# Side-chain swaps in a nanobody against a Lactobacillus iron-sulfur cluster biosynthesis family protein

Target, possibly one domain of the protein: MSNSETVNVNIKSAAADKVKNQVEDGQIVLLSLNDGSNKYSDVGGSCAAGSRFQFVILDKQDPDFSIEVENNAGLKIYTSPAEMQYLGNDLVVDVKNAAMSLSDDSGVIDGAMTINEYKPSDQ

Starting nanobody, numbered sequentially along the chain: DVQLVESGGGSVQAGGSLRLSCAASGRIGSIEYRAWFRQAPGKEREFVVAIELDDGKTSYADSVKGRFTISVDNAKDTVYLQMNSLKPEDTAVYYCAAIRKNPYTGRYRIYWGLGTQVTVSS

This is the structural model for those sequences.
């Protein structure tokens, strides 16, 4: 079992374009589990072949997601201790077969990663 | 370059309590989080709790809220997990973890202990 992981993500150009097209000035992005374990999860349709991770676009930083994720796309990306257990070395986000994927040096983490803009319930 | 050693695991009847310990050594000065995870047989490892060392902020998995409490003894570089009202579904290997931020690159790295077995029988 690997006991050494570095949180830094290489976002390939096609994936960077997809994310940046949805991120407005001043917004931040969460690298977040989408498995029902947090308030951002879209659990109403969670399946084994579906998204396990997502980028969540927020207007304000969530203090539970305070771990900065270094990236080459100029995005303000954060994660939390819960996600760290799945994130290996040399993280890559890319578009493959029209789907956005997250992978590390051990292989694909999520082949169907999604983007979700989270609006508080008073919207 | 961070070493973590868990202790305190064992067997207990449902409704009972256990206290786990995790001592840290090595490059501990830039650790920002201490955490516990667990893995039941045939299941993926899951998050239990984390504590942010500089302000004491805690985050618990819903399945353990109100039953488990994390605490820190900075003088001993040790974290504890007090587990009360234990249930058979709490049976797992419990791993402590430390999340360190490299002060020069700003990159985060997670370090794992070897785990300690907790068994809760009905």
């Amino acid at each position: 079992m690997s006991n050494s992981e570095t949180v830094n993500v290489n976002i390939k150009s096609a994936a960077a374009d997809k994310v940046k097209n949805q991120v407005e000035d001043g917004q931040i992005v969460l690298l977040s589990l989408n498995d029902g374990s947090n308030k951002y999860s879209d659990v109403g349709g969670s399946c084994a072949a579906g998204s396990r991770f997502q980028f969540v676009i927020l207007d304000k930083q969530d203090p539970d997601f305070s771990i900065e994720v270094e990236n080459n796309a100029g995005l303000k990306i954060y994660t939390s201790p819960a996600e760290m257990q799945y994130l290996g070395n040399d993280l890559v986000v890319d578009v493959k077969n029209a789907a956005m994927s997250l992978s590390d040096d051990s292989g694909v983490i999520d082949g169907a990663m999604t983007i979700n803009e989270y609006k508080p319930s008073d919207q | 370059d961070v070493q973590l050693v868990e202790s305190g695991g064992g067997s207990v009847q449902a409704g009972g309590s256990l206290r786990l310990s995790c001592a840290a050594s090595g490059r501990i000065g830039s650790i920002e989080y201490r955490a516990w995870f667990r893995q039941a047989p045939g299941k993926e490892r899951e998050f239990v709790v984390a504590i942010e060392l500089d302000d004491g902020k805690t985050s618990y998995a819903d399945s353990v809220k109100g039953r488990f409490t994390i605490s820190v003894d900075n003088a001993k570089d040790t974290v504890y997990l007090q587990m009360n009202s234990l249930k058979p579904e709490d049976t797992a290997v419990y791993y402590c973890a430390a999340i360190r931020k490299n002060p020069y690159t700003g990159r985060y790295r997670i370090y794992w202990g070897l785990g300690t077995q907790v068994t809760v029988s009905s």

All structures and changes in binding were computed, not measured.

## Design 1: Y33E and I110V

Swapping Y33E in CDR1 and I110V in CDR3 made the nanobody rank far worse than the start. Y33 had rested against target I67 and P81, and I110 against target E5 and M84. The variant could not be placed reliably. A charge beside nonpolar side chains may have been costly, as may the shorter reach of valine.

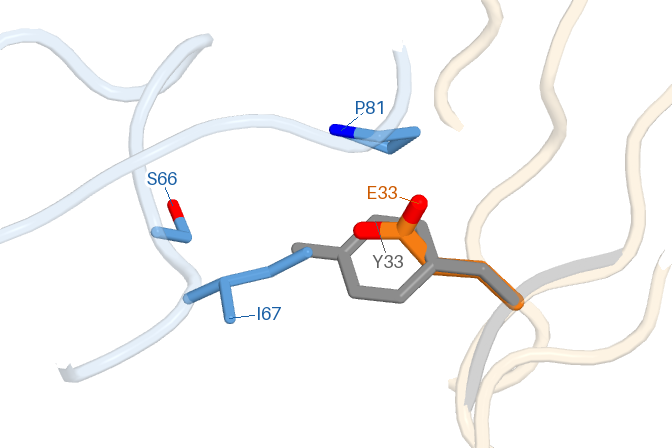
Y33E on the earlier pose, with the old side chain gray, the new one orange, and target S66, I67 and P81 blue. Each close-up shows one of several predicted models, with close polar atoms joined by dashes; the description keeps to bonds found in a majority of the models.

## Design 2: A50L and Y108F

The calculation strongly disfavored A50L in CDR2 with Y108F in CDR3. A50 had touched target P81, while Y108 lay against target I67 and E68 and formed a backbone hydrogen bond with V7. No dependable complex emerged. Phenylalanine could in principle keep that backbone bond, so crowding by leucine or loss of the tyrosine hydroxyl seemed likelier causes.

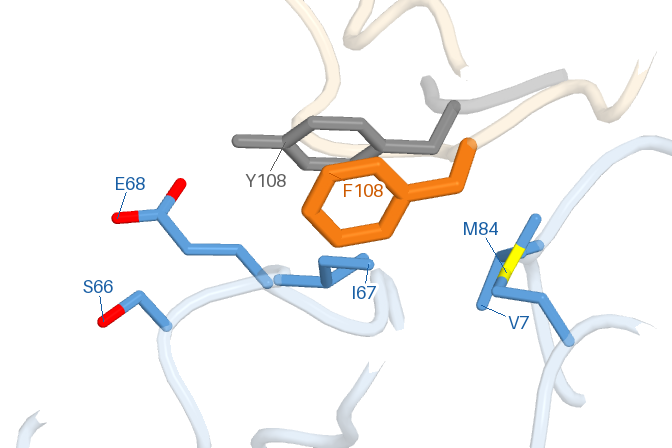
Y108F on the earlier pose, near target V7, I67 and E68.

## Design 3: R107Y and I110T

With R107Y and I110T in CDR3, the design underperformed badly in silico, and the start remained the incumbent. R107 had contacted target T6 and formed a salt bridge with E70. The new arrangement was uncertain, but tyrosine removed the charge, and threonine put a polar group where I110 had met the nonpolar target M84.

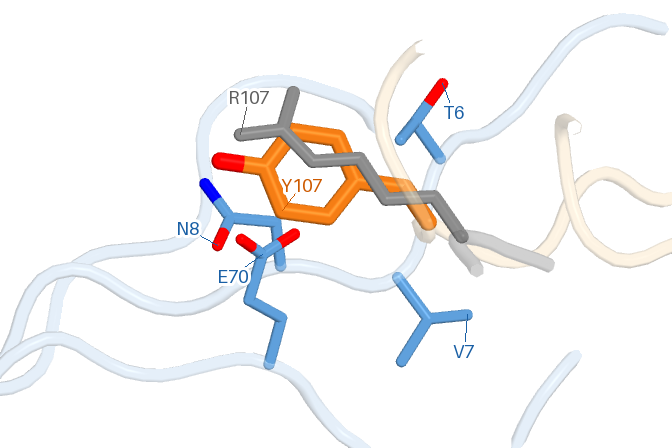
R107Y on the earlier pose, beside target T6, N8 and E70.

## Design 4: K57Y and R107I

K57Y in CDR2 and R107I in CDR3 together ranked far better, and both were carried forward. Y57 kept the lysine's contact with target P63 and replaced its salt bridge to D64 with a hydrogen bond. I107 lay against target N8, giving up the arginine's contacts with T6 and E70. Binder Y108 also lost its backbone bond to target V7.

Those salt bridges were evidently dispensable in this combination. An aromatic ring can fit well against proline, and both new side chains are less flexible than the old ones, but neither swap could be credited alone.

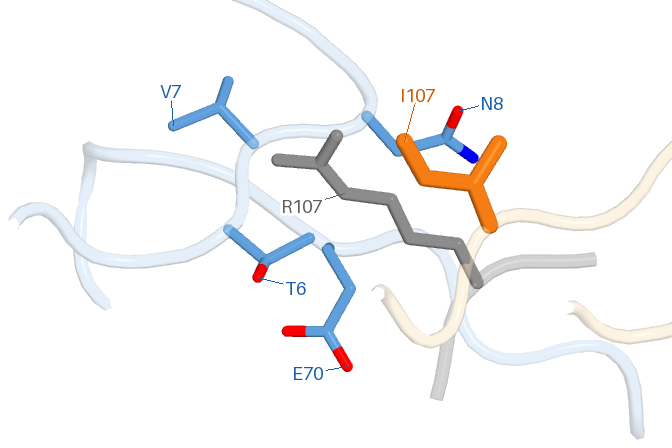
R107I beside target T6, N8 and E70.

## Design 5: I99V and Y108E

The CDR3 pair I99V and Y108E ranked far below the new incumbent. I99 had nestled among target I67, P81 and M84, and Y108 now touched I67 and M84. The variant had no trustworthy placement. Trimming one side chain and charging the other probably left this hydrophobic patch poorly covered.

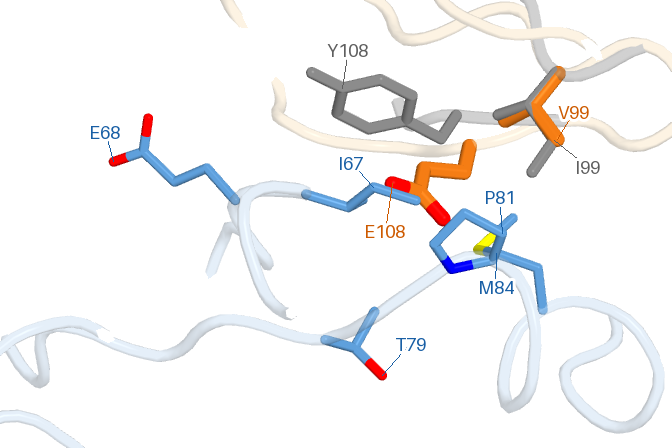
I99V and Y108E on the earlier pose, near target I67, P81 and M84.

## Design 6: S59F and T105L

Combining S59F in CDR2 with T105L in CDR3 was heavily disfavored by the calculation. S59 had only grazed target D64, whereas F59 pressed against D64 and P81. T105 had brushed target T6, but L105 found no lasting partner. The nanobody also shifted, suggesting that the bulky ring may have gained its contacts at the expense of the overall fit.

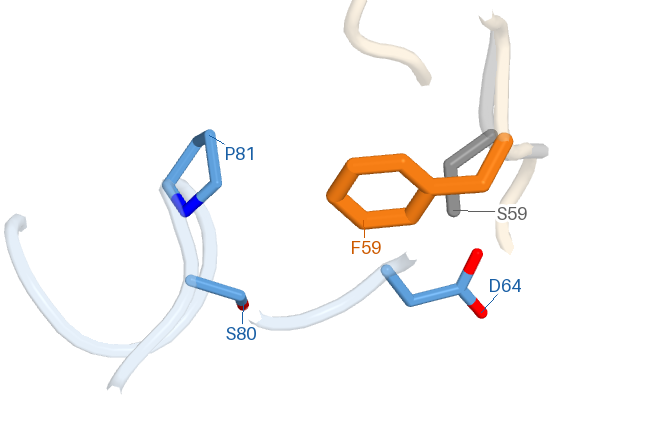
S59F beside target D64, S80 and P81.

## Design 7: Y33F and R100S

Y33F in CDR1 with R100S in CDR3 ranked about level with the incumbent and was not kept. F33 met target I67 and P81 just as tyrosine had, and neither residue at position 100 engaged the target steadily. In this background, the ring at position 33 appeared to matter more than its hydroxyl.

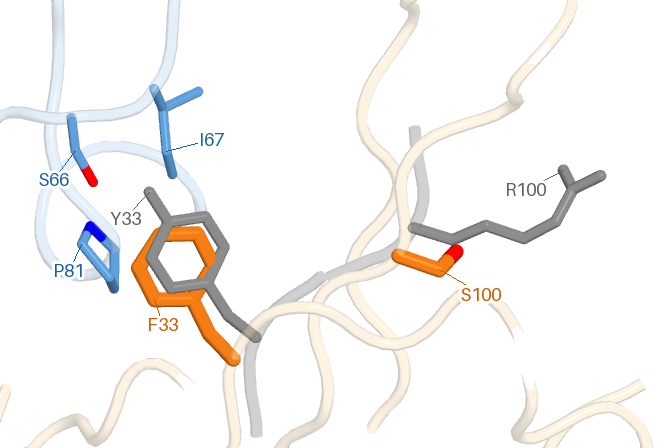
Y33F and R100S with target S66, I67 and P81.

## Design 8: I99V and I107P

A design carrying I99V and I107P in CDR3 underperformed by a wide margin in silico. I99 had contacted target I67, P81 and M84, and I107 target N8; the replacements' contacts could not be determined. Valine may have underfilled the patch, or proline may have distorted the loop by restricting its backbone.

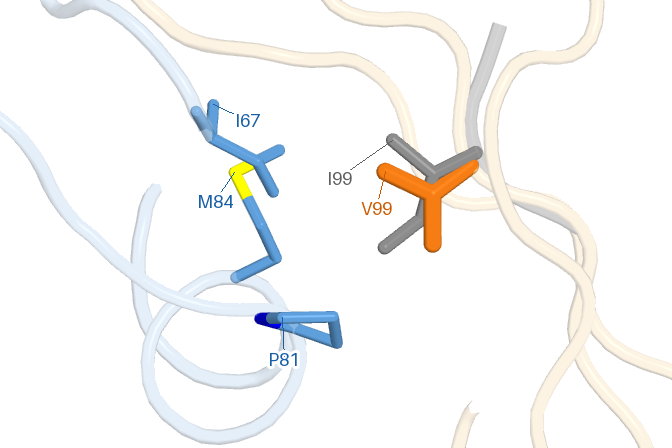
I99V on the earlier pose, against target I67, P81 and M84.

## Design 9: Y33M and A50G

The ranking was far worse after Y33M in CDR1 and A50G in CDR2. Both original residues had touched target P81, with Y33 also reaching I67. No convincing complex was found. Exchanging a flat ring for a flexible chain while deleting alanine's methyl group plausibly loosened the fit around that proline.

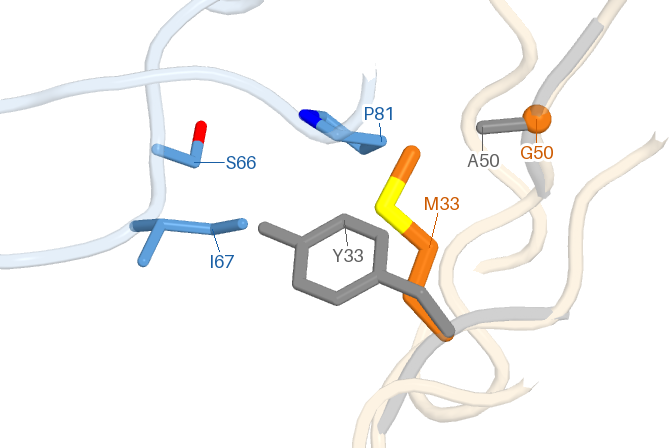
Y33M and A50G on the earlier pose, near target S66, I67 and P81.

## Design 10: Y57S and I110Y

Y57S in CDR2 and I110Y in CDR3 were strongly disfavored by the calculation. Y57 had leaned on target P63 and hydrogen-bonded to D64, while I110 touched target M84. The variant's position was unresolved. Serine was probably too short to stand in for tyrosine, and a ring at position 110 may have been too large.

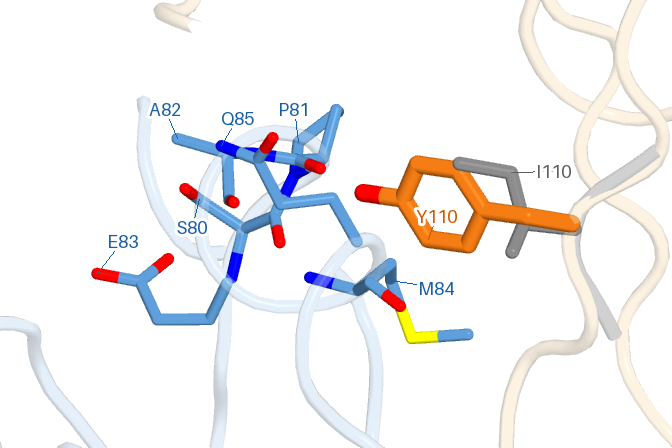
I110Y on the earlier pose, near target P81, M84 and Q85.

## Design 11: G106N and Y108E

Introducing G106N and Y108E into CDR3 gave a design that ranked much worse. G106 had made no persistent target contact, whereas Y108 had covered target I67 and M84. As in the earlier design with Y108E, no reliable placement resulted. This pointed to glutamate being a poor match for the patch, although losing glycine could also have strained the loop.

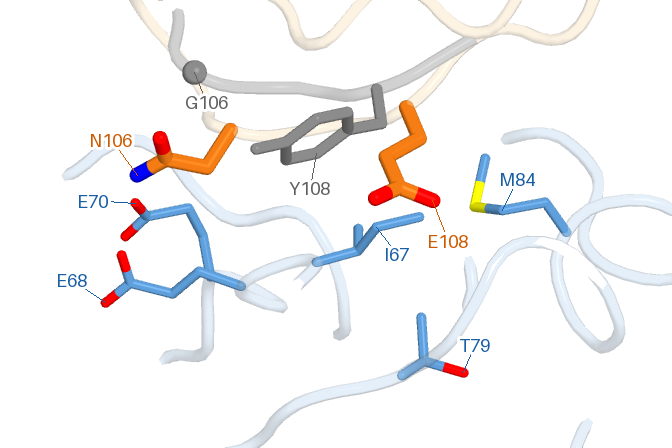
Y108E and G106N on the earlier pose, near target I67, E68 and M84.

## Design 12: I99W and R109M

In silico, the CDR3 swaps I99W and R109M greatly underperformed the incumbent. I99 had fitted against target I67, P81 and M84, and R109 had hydrogen-bonded to target N89. The new contacts were too uncertain to interpret. Tryptophan may have overfilled the space, and methionine lacks arginine's hydrogen-bond donors.

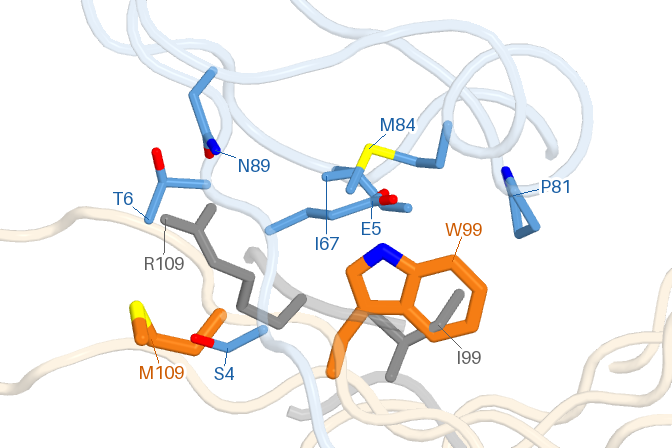
I99W and R109M with target I67, P81, M84 and N89.

## Design 13: E52R and G56D

With E52R and G56D in CDR2, the design outperformed the incumbent in silico and replaced it. Neither original residue had held a steady target contact, and D56 made none either. Binder R52, however, hydrogen-bonded to target S66 and the backbone of P63. Binder Y33 gained a hydrogen bond to S66 too, while binder E44 lost a salt bridge with the target's own R52.

Arginine's long reach and hydrogen-bond donors likely suited this loop, though its effect was not separated from that of G56D.

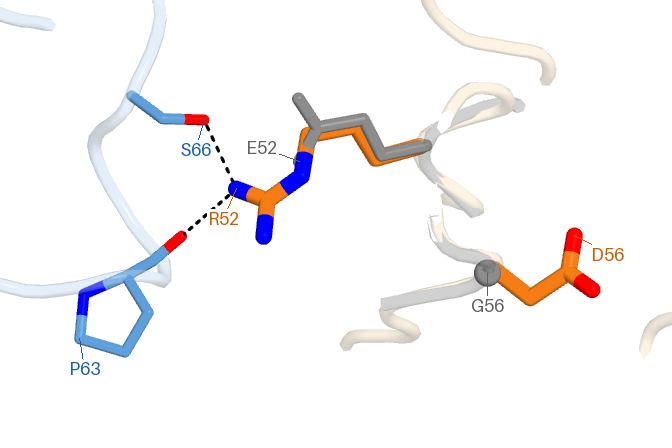
E52R and G56D with target P63 and S66.

## Design 14: E32R and Y33F

The CDR1 swaps E32R and Y33F ranked far worse than the updated incumbent. Position 32 had no stable target contact before or after. F33 still met target I67 and P81 but could not hydrogen-bond to S66. The nanobody shifted, and its framework lost the F37 contact with target A82 and an R45 hydrogen bond to target Q85.

Y33F had been tolerated in design 7, before the S66 bond appeared. The hydroxyl may therefore have become important in the new background, or E32R may have done the harm indirectly.

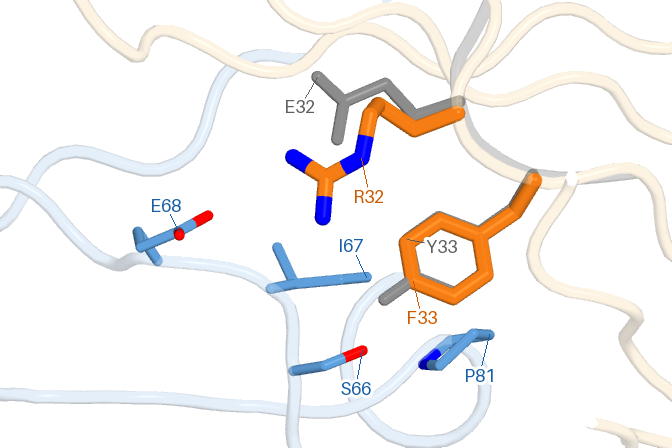
Y33F and E32R with target S66, I67 and P81.

## Design 15: I99P and Y108Q

Pairing I99P with Y108Q in CDR3 was sharply disfavored by the calculation. I99 had contacted target I67, P81 and M84, and Y108 target I67 and E68. The variant settled into no credible arrangement. Proline may have bent the base of the loop, while glutamine offered a polar amide in place of a broad ring.

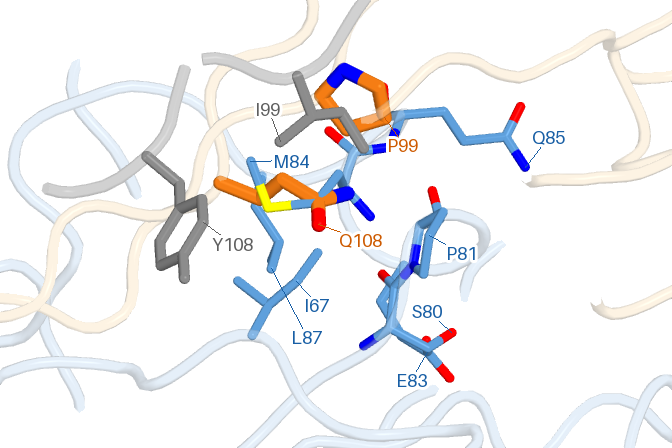
Y108Q and I99P on the earlier pose, near target I67, P81 and M84.

## The final design: E52R, G56D, K57Y and R107I

Design 13 was the best overall. It ranked far better than the start, and its interface was predicted with moderate confidence.

Final sequence: DVQLVESGGGSVQAGGSLRLSCAASGRIGSIEYRAWFRQAPGKEREFVVAIRLDDDYTSYADSVKGRFTISVDNAKDTVYLQMNSLKPEDTAVYYCAAIRKNPYTGIYRIYWGLGTQVTVSS

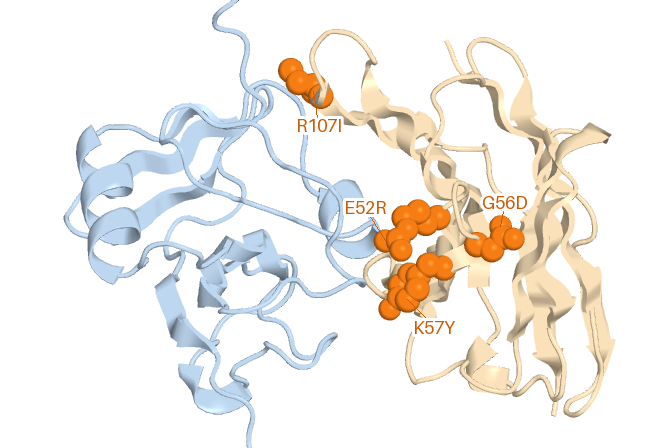
The final complex, with the target pale blue, the binder pale orange and the side chains that differ from the start as orange spheres.

## What the predictions favored against this target

The predictions favored close nonpolar cover of target I67, P81 and M84. The binder supplied it with aromatic rings at 33 and 108, alanine at 50, and isoleucines at 99 and 110. Framework residues F37, F47 and W112 extended the interface over target A82 and Q85, with R45 hydrogen-bonding to Q85.

Along the target loop from P63 to S66, the favored binder residues were long hydrogen-bond donors: R52, Y57 and Y33. Near target T6 and N8, the best design carried a compact, nonpolar I107 in place of a salt-bridging arginine.

Because every swap came with a partner, the cautions remained inferences. The calculation disfavored designs that put charged or polar side chains on the hydrophobic patch, resized positions 50, 99 or 110, added bulk at 59, or placed proline at 99 or 107. It also favored retaining tyrosine at 33 once its hydroxyl had found a partner in target S66.